The starting design is an antibody Fv directed at a YcfA family protein from bacteria of the candidate phyla.

Target sequence: MPKPYPLRLLLRILKSKGFFFVSQTGSHAKYRKESTMTLTVIVPIHEKEITYGTFRSIVRQANLTKEDFNKK

Starting design: VH: EVQLVESGGGLVQPGRSLRLSCTASGFTLDSYIMSWVRQAPGKGLEWVAEINKYEGEIHTEYAESVKGRFTISRDDSKSIVYLQMNSLRTEDTALYYCTREHIGYRSDGGGDDDDLFVWGKGTTVTVSS VL: DIQMTQSPSSVSASVGDRVTITCRASQSVDNLLNWYQQKPGKAPKLLIYAASRLQSGVPSRFSGSGSGTDFTLTISSLQPEDFASYFCQQLKDFPYTFGGGTKVEME

Backbone model:
Amino acid sequence: MPKPYPLRLLLRILKSKGFFFVSQTGSHAKYRKESTMTLTVIVPIHEKEITYGTFRSIVRQANLTKEDFNKK
Amino acid sequence: EVQLVESGGGLVQPGRSLRLSCTASGFTLDSYIMSWVRQAPGKGLEWVAEINKYEGEIHTEYAESVKGRFTISRDDSKSIVYLQMNSLRTEDTALYYCTREHIGYRSDGGGDDDDLFVWGKGTTVTVSS
Amino acid sequence: DIQMTQSPSSVSASVGDRVTITCRASQSVDNLLNWYQQKPGKAPKLLIYAASRLQSGVPSRFSGSGSGTDFTLTISSLQPEDFASYFCQQLKDFPYTFGGGTKVEME
């Protein structure tokens, strides 16, 4: 089984990259980053951990790189 | 230069096995997601499997049509990705491409970067009675 | 699995024509959709990612639009090198399914 990803960590990374909360519809929250191109990310928020597939989708929507996840 | 070269294809009977290899050059595997995509003769493209190494752990995903029969793996020291194909069926007949993807989409950083997806030339697998 | 329905399956066009190709997903894939070009005997080449972003080195006559379930690839003025097959791929959920393809032919 792939390790689950903590939602809290992902949200923290999104905020550090300039994403802010926009709205919530049911179990999903919309986050947005405004730059030369507006990026919109839909995040499931009903679980503390997300699947690898959902993680991959969020990383693509948010245009995140491997470096964005590197910490000392 | 970045290159992906597939090998190991051939003509086999249903029920048999083959192992495909994808030899990578010009980059290290550990920073990328590697996948197999196949194309049946005269048909469209079908995603088959991916393998990713994230935080020291291997993550694999498979198309439902191959789950339980195919296994994707990698040897980082040799820069090779494998596709072990067991219990082959006639519908597995295709040209098999190896692909490389950046984790995440293109960075909006400064420099011009490599293609987000790199494709090999493919290796042909024919499964026929 | 998310089904990707691509249309038309083929189109005959002349150099200079505007060509429009569509993909429809059976459920929302947000903006997680790629477009590829494939010339005969060659591997596919990425044109558009994230529905509307142009891959580096791709001519600006290619553009992509749409989100959710309906997506469009447009070639604003067809060039001789654009006669090829075009495929969409959703990258929202595994398996990352492709559309059936559109062959753009000279005529």
């Amino acid at each position: 089984m792939p390790k689950p990803y903590p939602l809290r960590l992902l949200l923290r990374i999104l905020k550090s990259k300039g994403f802010f909360f926009v709205s919530q519809t049911g179990s999903h929250a919309k986050y947005r980053k405004e730059s030369t191109m507006t990026l919109t990310v839909i995040v499931p928020i009903h679980e503390k951990e997300i699947t690898y597939g959902t993680f991959r989708s969020i990383v693509r929507q948010a245009n995140l790189t491997k470096e964005d996840f590197n910490k000392k | 230069e970045v290159q992906l070269v597939e090998s190991g294809g051939g003509l086999v009977q249903p029920g048999r096995s083959l192992r495909l290899s994808c030899t990578a050059s010009g980059f290290t595997l550990d920073s990328y997601i590697m996948s197999w995509v196949r194309q049946a003769p005269g048909k469209g493209l079908e995603w088959v499997a991916e393998i990713n190494k994230y935080e020291g752990e291997i993550h694999t995903e498979y198309a439902e049509s191959v789950k339980g029969r195919f296994t994707i793996s990698r040897d980082d020291s040799k820069s090779i990705v494998y596709l072990q194909m067991n219990s082959l069926r006639t519908e597995d007949t295709a040209l098999y491409y190896c692909t490389r993807e950046h984790i995440g989409y293109r960075s909006d950083g400064g420099g011009d970067d490599d293609d987000l997806f790199v494709w090999g030339k493919g290796t042909t697998v024919t499964v026929s009675s | 699995d998310i089904q990707m329905t691509q249309s038309p399956s083929s189109v005959s066009a002349s150099v200079g024509d505007r060509v429009t190709i569509t993909c429809r997903a059976s459920q929302s894939v947000d903006n997680l959709l790629n477009w590829y070009q494939q010339k005969p005997g060659k591997a596919p080449k990425l044109l558009i990612y994230a529905a509307s972003r142009l891959q580096s080195g791709v001519p600006s006559r290619f553009s992509g639009s749409g989100s959710g379930t309906d997506f469009t690839l447009t070639i604003s003025s067809l060039q001789p090198e654009d006669f090829a097959s075009y495929f969409c791929q959703q990258l929202k959920d595994f398996p990352y399914t492709f559309g059936g393809g559109t062959k753009v032919e000279m005529e």

All structures and binding effects here are computed, not measured. Numbering is sequential along each chain; binder residues are marked VH or VL, and unmarked residues are the target's.

The Fv sits over a helical stretch of the target running from Tyr52 to Gln61. VH Glu50 and VH Glu101 form salt bridges with its arginines, while VL side chains pack along it. CDR-H2 reaches toward the target's N-terminus, and CDR-H3 toward the loop around Asn63.

## Mutant 1: VH Glu101 and VH Ser107

VH Glu101→Gln with VH Ser107→Gly yields a binder predicted to grip the target far less firmly than the starting design. VH Glu101 forms salt bridges with Arg56 and Arg60, whereas VH Ser107 only grazes Asn63 and Thr65. The mutant cannot be placed reliably, but losing the negative charge beside the arginines is the likelier cause.

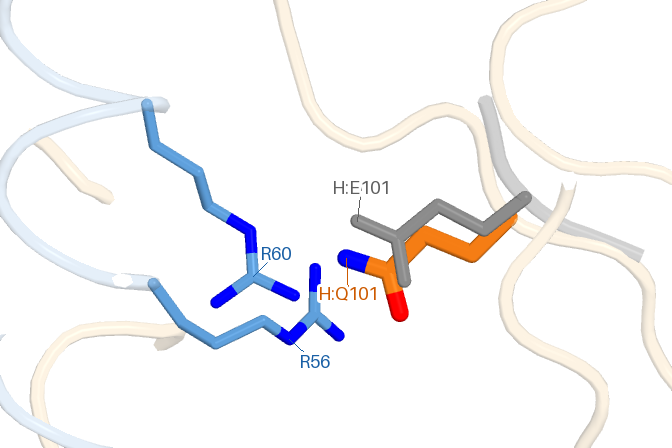
VH Glu101→Gln is laid onto the earlier pose, with the old side chain gray, the new one orange, and target Arg56 and Arg60 blue. These views use one predicted model apiece and draw its polar contacts as dashes; the description keeps to bonds found in a majority of the models.

## Mutant 2: VL Arg53 and VL Leu91

Should the binder carry VL Arg53→Phe and VL Leu91→Gln, its affinity is expected to fall sharply. In the starting design, VL Arg53 rests against Met37, and VL Leu91 lies against Arg60 while hydrogen-bonding to it through the backbone. No dependable pose emerges. Glutamine could still offer that backbone bond, so disturbed side-chain packing at either site may be responsible.

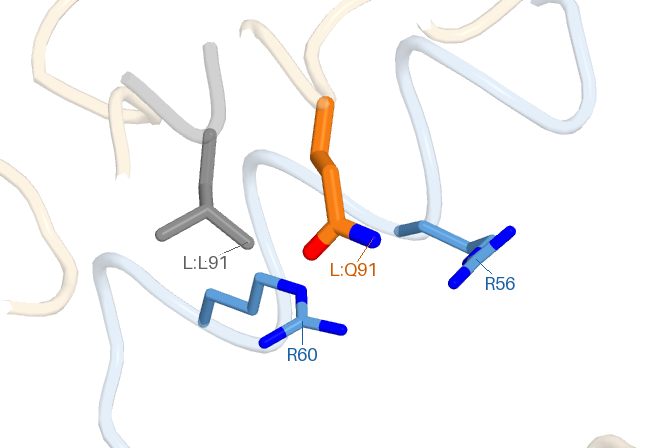
VL Leu91→Gln is shown with target Arg56 and Arg60.

## Mutant 3: VH Tyr54 and VH Glu101

Our model estimates that VH Tyr54→Phe with VH Glu101→Gln greatly diminishes binding. The mutant's contacts are uncertain, but phenylalanine keeps the ring that meets Tyr5 and Phe55, while glutamine cannot form salt bridges with Arg56 and Arg60. Suspicion falls on the change shared with mutant 1, although it is never tested alone.

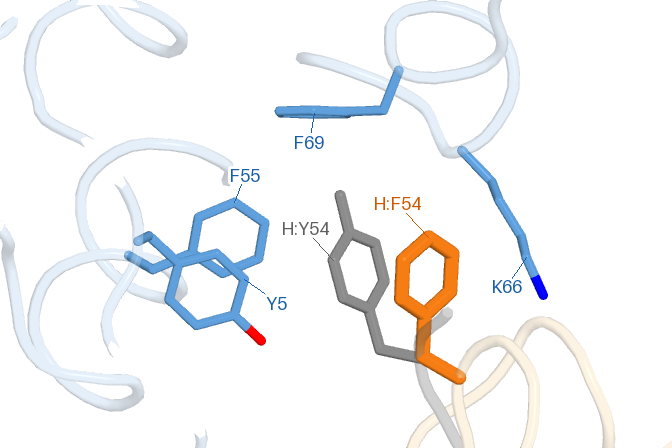
VH Tyr54→Phe is laid onto the earlier pose beside target Tyr5, Phe55, Lys66 and Phe69.

## Mutant 4: VH Ser31 and VH Gly104

With VH Ser31→Ile and VH Gly104→Ala, the modelled association with the target deteriorates. VH Ser31 only brushes Lys66, as VH Gly104 does Val59 and Leu64, and the mutant has no reliable placement. Such light contacts explain little; added bulk or reduced loop flexibility might matter.

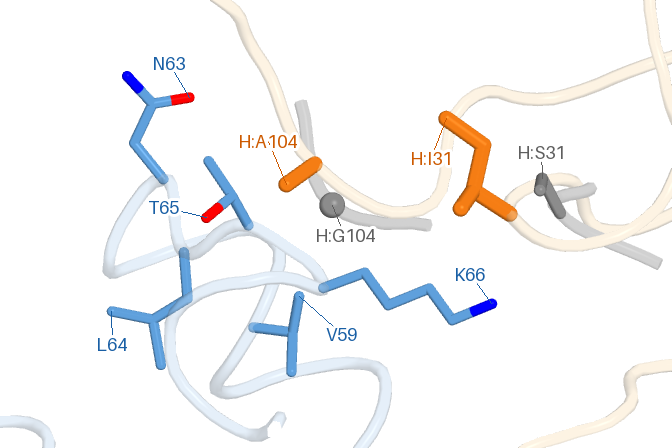
VH Gly104→Ala and VH Ser31→Ile appear with target Val59, Leu64 and Lys66.

## Mutant 5: VH Tyr105 and VH Ser107

Relative to the starting design, VH Tyr105→Asp with VH Ser107→His is predicted to leave complex formation about the same. The tyrosine lies against Arg60 and Asn63; the aspartate gives up Arg60 but adds hydrogen bonding to Asn63. The histidine reaches Met37, while VH Ile103 loses Lys66. Gains and losses may cancel, and neither change is kept.

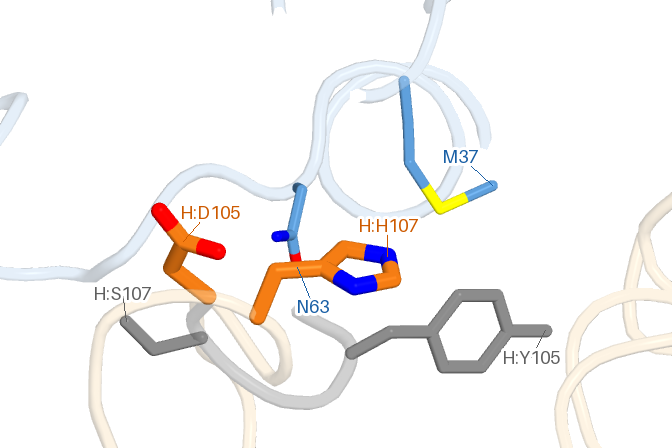
VH Tyr105→Asp and VH Ser107→His appear near target Met37 and Asn63, with the old binder laid onto the new pose.

## Mutant 6: VL Arg53 and VL Phe94

VL Arg53→Met with VL Phe94→Glu yields a binder expected to grip the target far less firmly. The arginine touches Met37, and the phenylalanine covers Tyr52 and Gly53. The new contacts are unresolved, but replacing an aromatic ring with a carboxylate that prefers water plausibly spoils the packing there.

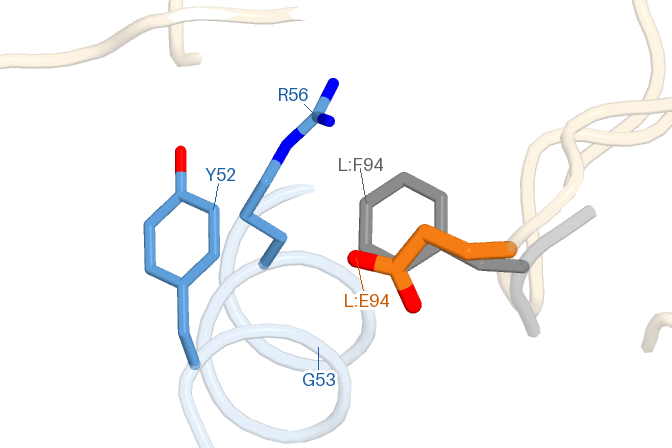
VL Phe94→Glu is shown with target Tyr52, Gly53 and Arg56.

## Mutant 7: VH His59 and VL Arg53

Should the binder carry VH His59→Arg and VL Arg53→Gln, its predicted affinity will fall steeply. VH His59 nestles against Pro2 and Tyr52, and VL Arg53 against Met37. With no trustworthy pose, one can only suggest that a long, positive arginine fits poorly near Lys3. The VL change may also contribute.

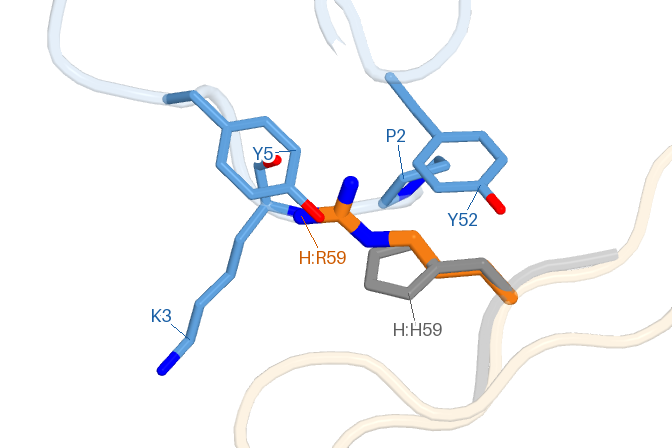
VH His59→Arg is laid onto the earlier pose beside target Pro2, Lys3, Tyr5 and Tyr52.

## Mutant 8: VL Leu32 and VL Arg53

Our model estimates that VL Leu32→Phe with VL Arg53→Ala diminishes binding. VL Leu32 fits against Ser57, Arg60 and Gln61, where a ring may be too bulky, and alanine may be too short to reach Met37. The pose is too uncertain to check either idea. The starting design remains the best design so far.

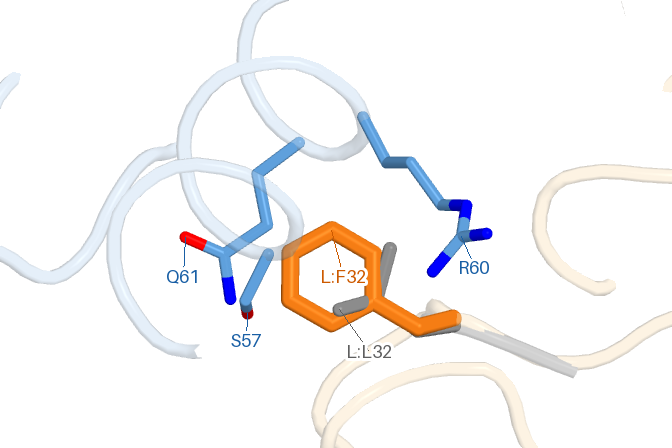
VL Leu32→Phe is laid onto the earlier pose beside target Ser57, Arg60 and Gln61.

## Mutant 9: VH Asp30 and VL Asp30

Relative to the best design so far, VH Asp30→Ser with VL Asp30→Tyr is predicted to strongly favor complex formation. VL Tyr30 trades a hydrogen bond to Gln61 for packing against Ile42 and Gln61. VH position 30 makes no lasting contact before or after. Elsewhere, VH Ile103 gains Val59, and VH Arg106 settles against Asn63 and Thr65. Covering hydrophobic Ile42 may help, though the effects cannot be separated. Both changes are carried forward.

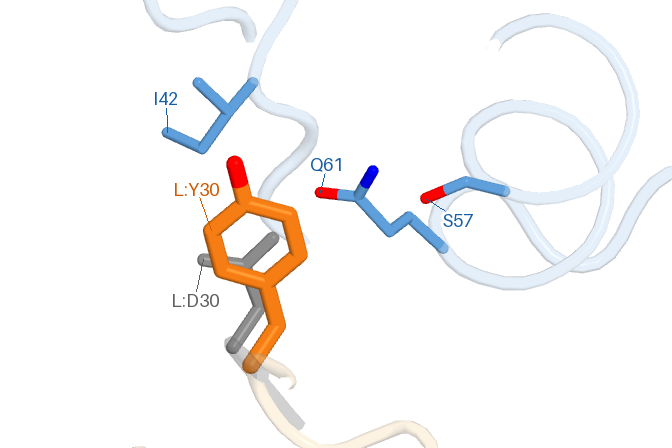
VL Asp30→Tyr is shown with target Ile42, Ser57 and Gln61.

## Mutant 10: VH Tyr54 and VH Asp108

With VH Tyr54→Phe and VH Asp108→Ser, the modelled association improves over mutant 9. The ring stays against Tyr5, Phe55 and Phe69 but loses its hydrogen bond to the Phe69 backbone. VH Asp108 hydrogen-bonds to Thr65 and the Lys66 backbone, whereas serine rests against Glu67. VH His59 also loses Lys3 and Tyr5.

Lost contacts do not explain a gain. Perhaps the aromatic patch prefers a less polar ring, or removing a negative charge near Glu67 helps. Both changes are kept, and the result further implicates VH Glu101→Gln in mutant 3.

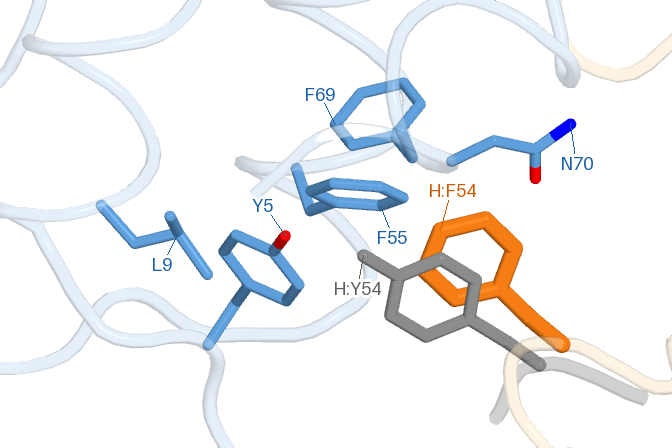
VH Tyr54→Phe is shown with target Tyr5, Leu9, Phe55 and Phe69.

## Mutant 11: VH Ile103 and VH Arg106

VH Ile103→Phe with VH Arg106→Ser yields a binder predicted to grip more firmly than mutant 10. Phenylalanine retains Phe55, Val59 and Lys66 and extends to Thr65 and Phe69. Serine still touches Asn63 but gives up Thr65 and the hydrogen bond to the Asn63 backbone. The VH Lys53 backbone gains a hydrogen bond to Lys66. Fuller hydrophobic packing is a plausible reason, and both changes go forward.

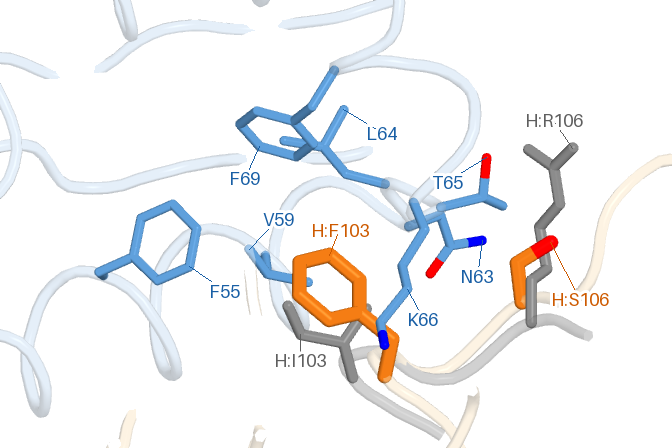
VH Ile103→Phe and VH Arg106→Ser appear with target Phe55, Val59, Asn63, Thr65, Lys66 and Phe69.

## Mutant 12: VH Phe103 and VH Tyr105

Should the binder carry VH Phe103→Arg and VH Tyr105→Leu, its affinity is expected to fall far below that of mutant 11. Arginine leaves the patch of Phe55, Val59 and Phe69 and merely skims Asn63 and Thr65. Leucine meets Phe55 and Val59 instead of the tyrosine's partner, Arg60. The loop seems to rearrange without making up for the lost rings.

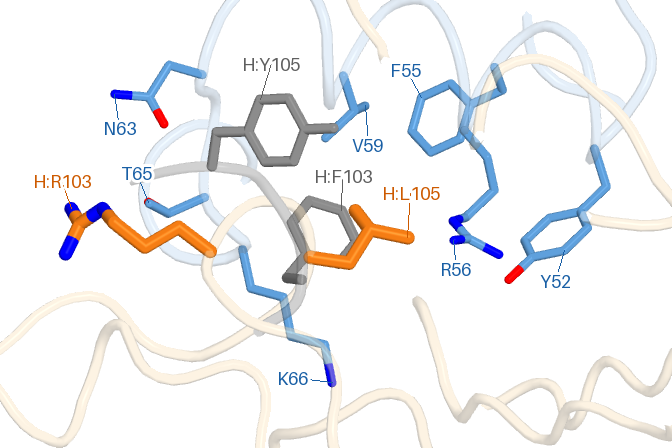
VH Phe103→Arg and VH Tyr105→Leu appear near target Phe55, Val59, Asn63 and Thr65, with the old binder laid onto the new pose.

## Mutant 13: VH Glu55 and VH Ser107

Our model estimates that VH Glu55→Leu with VH Ser107→Pro leaves binding essentially unchanged. Both sites are peripheral: the glutamate grazes Tyr5 and Phe69, leucine only Phe69, and proline loses the serine's faint touch on Thr65. VH His59 regains Tyr5, perhaps offsetting a lost salt bridge between VH Glu57 and Lys3. Mutant 11 remains the best design so far.

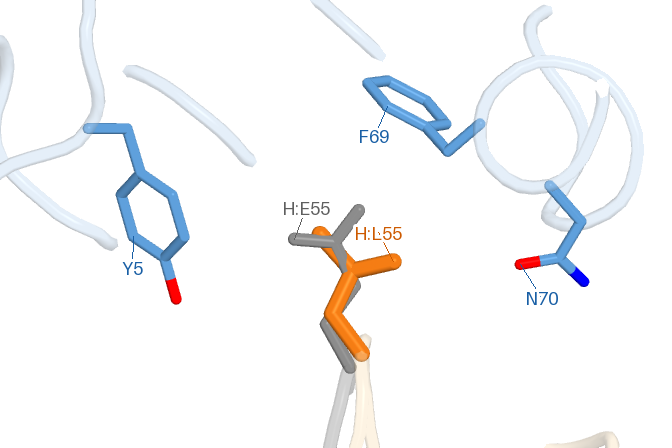
VH Glu55→Leu is shown with target Tyr5, Phe69 and Asn70.

## Mutant 14: VH Ile33 and VL Asp93

With VH Ile33→Gln and VL Asp93→Lys, the predicted association deteriorates severely. VH Ile33 presses against Arg56, while VL Asp93 scarcely reaches Gly53. The mutant cannot be positioned with confidence. Losing nonpolar support for Arg56 could hurt, as could adding positive charge near a basic helix.

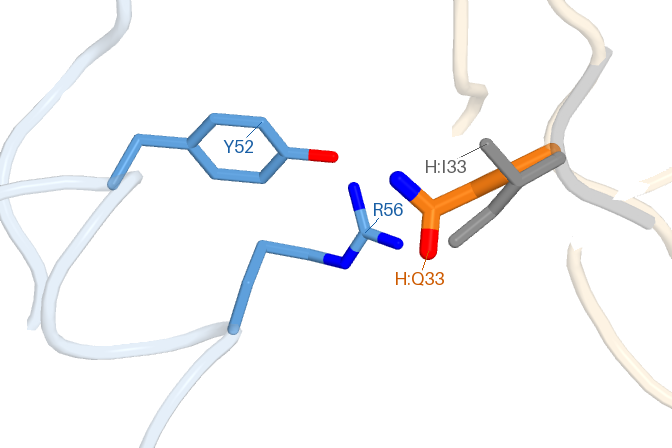
VH Ile33→Gln is laid onto the earlier pose beside target Tyr52 and Arg56.

## Mutant 15: VH Tyr32 and VL Tyr96

Relative to the best design so far, VH Tyr32→Leu with VL Tyr96→Val is predicted to strongly disfavor complex formation. VL Tyr96 both cradles Arg60 and hydrogen-bonds to it, whereas valine makes no stable contact. VH position 32 brushes Lys66 either way. Lost support for Arg60 is the likelier cause, and a new contact between VH Phe54 and Lys66 does not compensate.

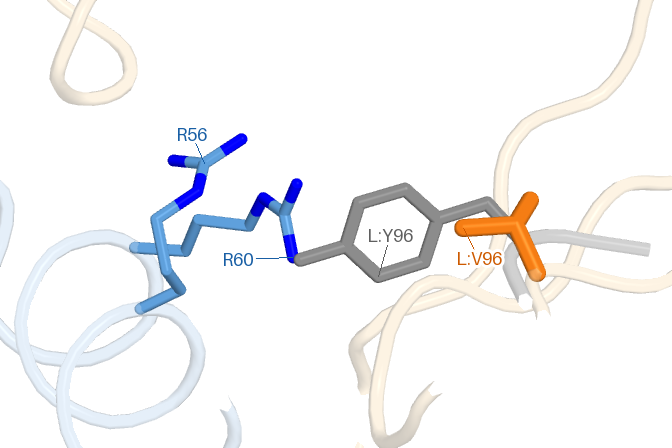
VL Tyr96→Val is shown with target Arg56 and Arg60.

## What the target wants

Mutant 11 is the best design overall, predicted to bind far better than the starting design, with a confidently modelled interface. It carries VL Asp30→Tyr and, in VH, Asp30→Ser, Tyr54→Phe, Ile103→Phe, Arg106→Ser and Asp108→Ser.

Final design: VH: EVQLVESGGGLVQPGRSLRLSCTASGFTLSSYIMSWVRQAPGKGLEWVAEINKFEGEIHTEYAESVKGRFTISRDDSKSIVYLQMNSLRTEDTALYYCTREHFGYSSSGGGDDDDLFVWGKGTTVTVSS VL: DIQMTQSPSSVSASVGDRVTITCRASQSVYNLLNWYQQKPGKAPKLLIYAASRLQSGVPSRFSGSGSGTDFTLTISSLQPEDFASYFCQQLKDFPYTFGGGTKVEME

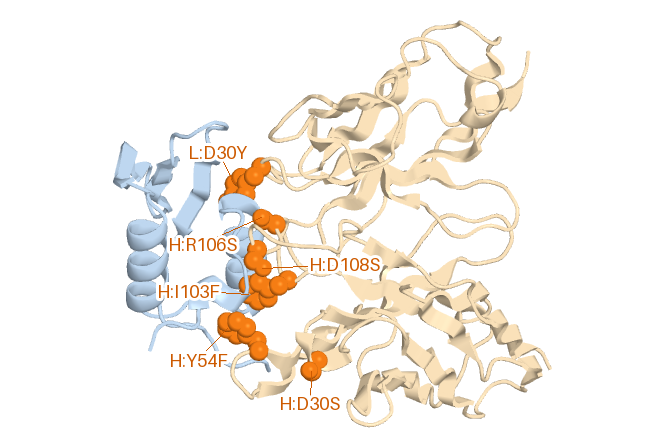
The final complex shows the target in pale blue and the binder in pale orange, with side chains that differ from the start as orange spheres.

Because the changes come in pairs, preferences at single positions are inferences. The predictions favor enclosing Arg56 and Arg60 with both charge and packing: acidic side chains at VH 50 and VH 101, aliphatic ones at VH 33, VL 32 and VL 91, and a hydrogen-bonding tyrosine at VL 96. Around this core they favor aromatic rings, with VH 54 and VH 103 on the patch around Phe55 and Phe69, VL 94 on Tyr52, and VL 30 on Ile42. Small serines suit VH 106 and VH 108, and VH 55 and VH 107 appear more tolerant.

The predictions disfavor neutralizing VH Glu101, shortening VL Tyr96, or putting polar or charged side chains at the nonpolar packing sites. They also suggest keeping VH His59 and VL Arg53, and avoiding added positive charge against this already basic surface.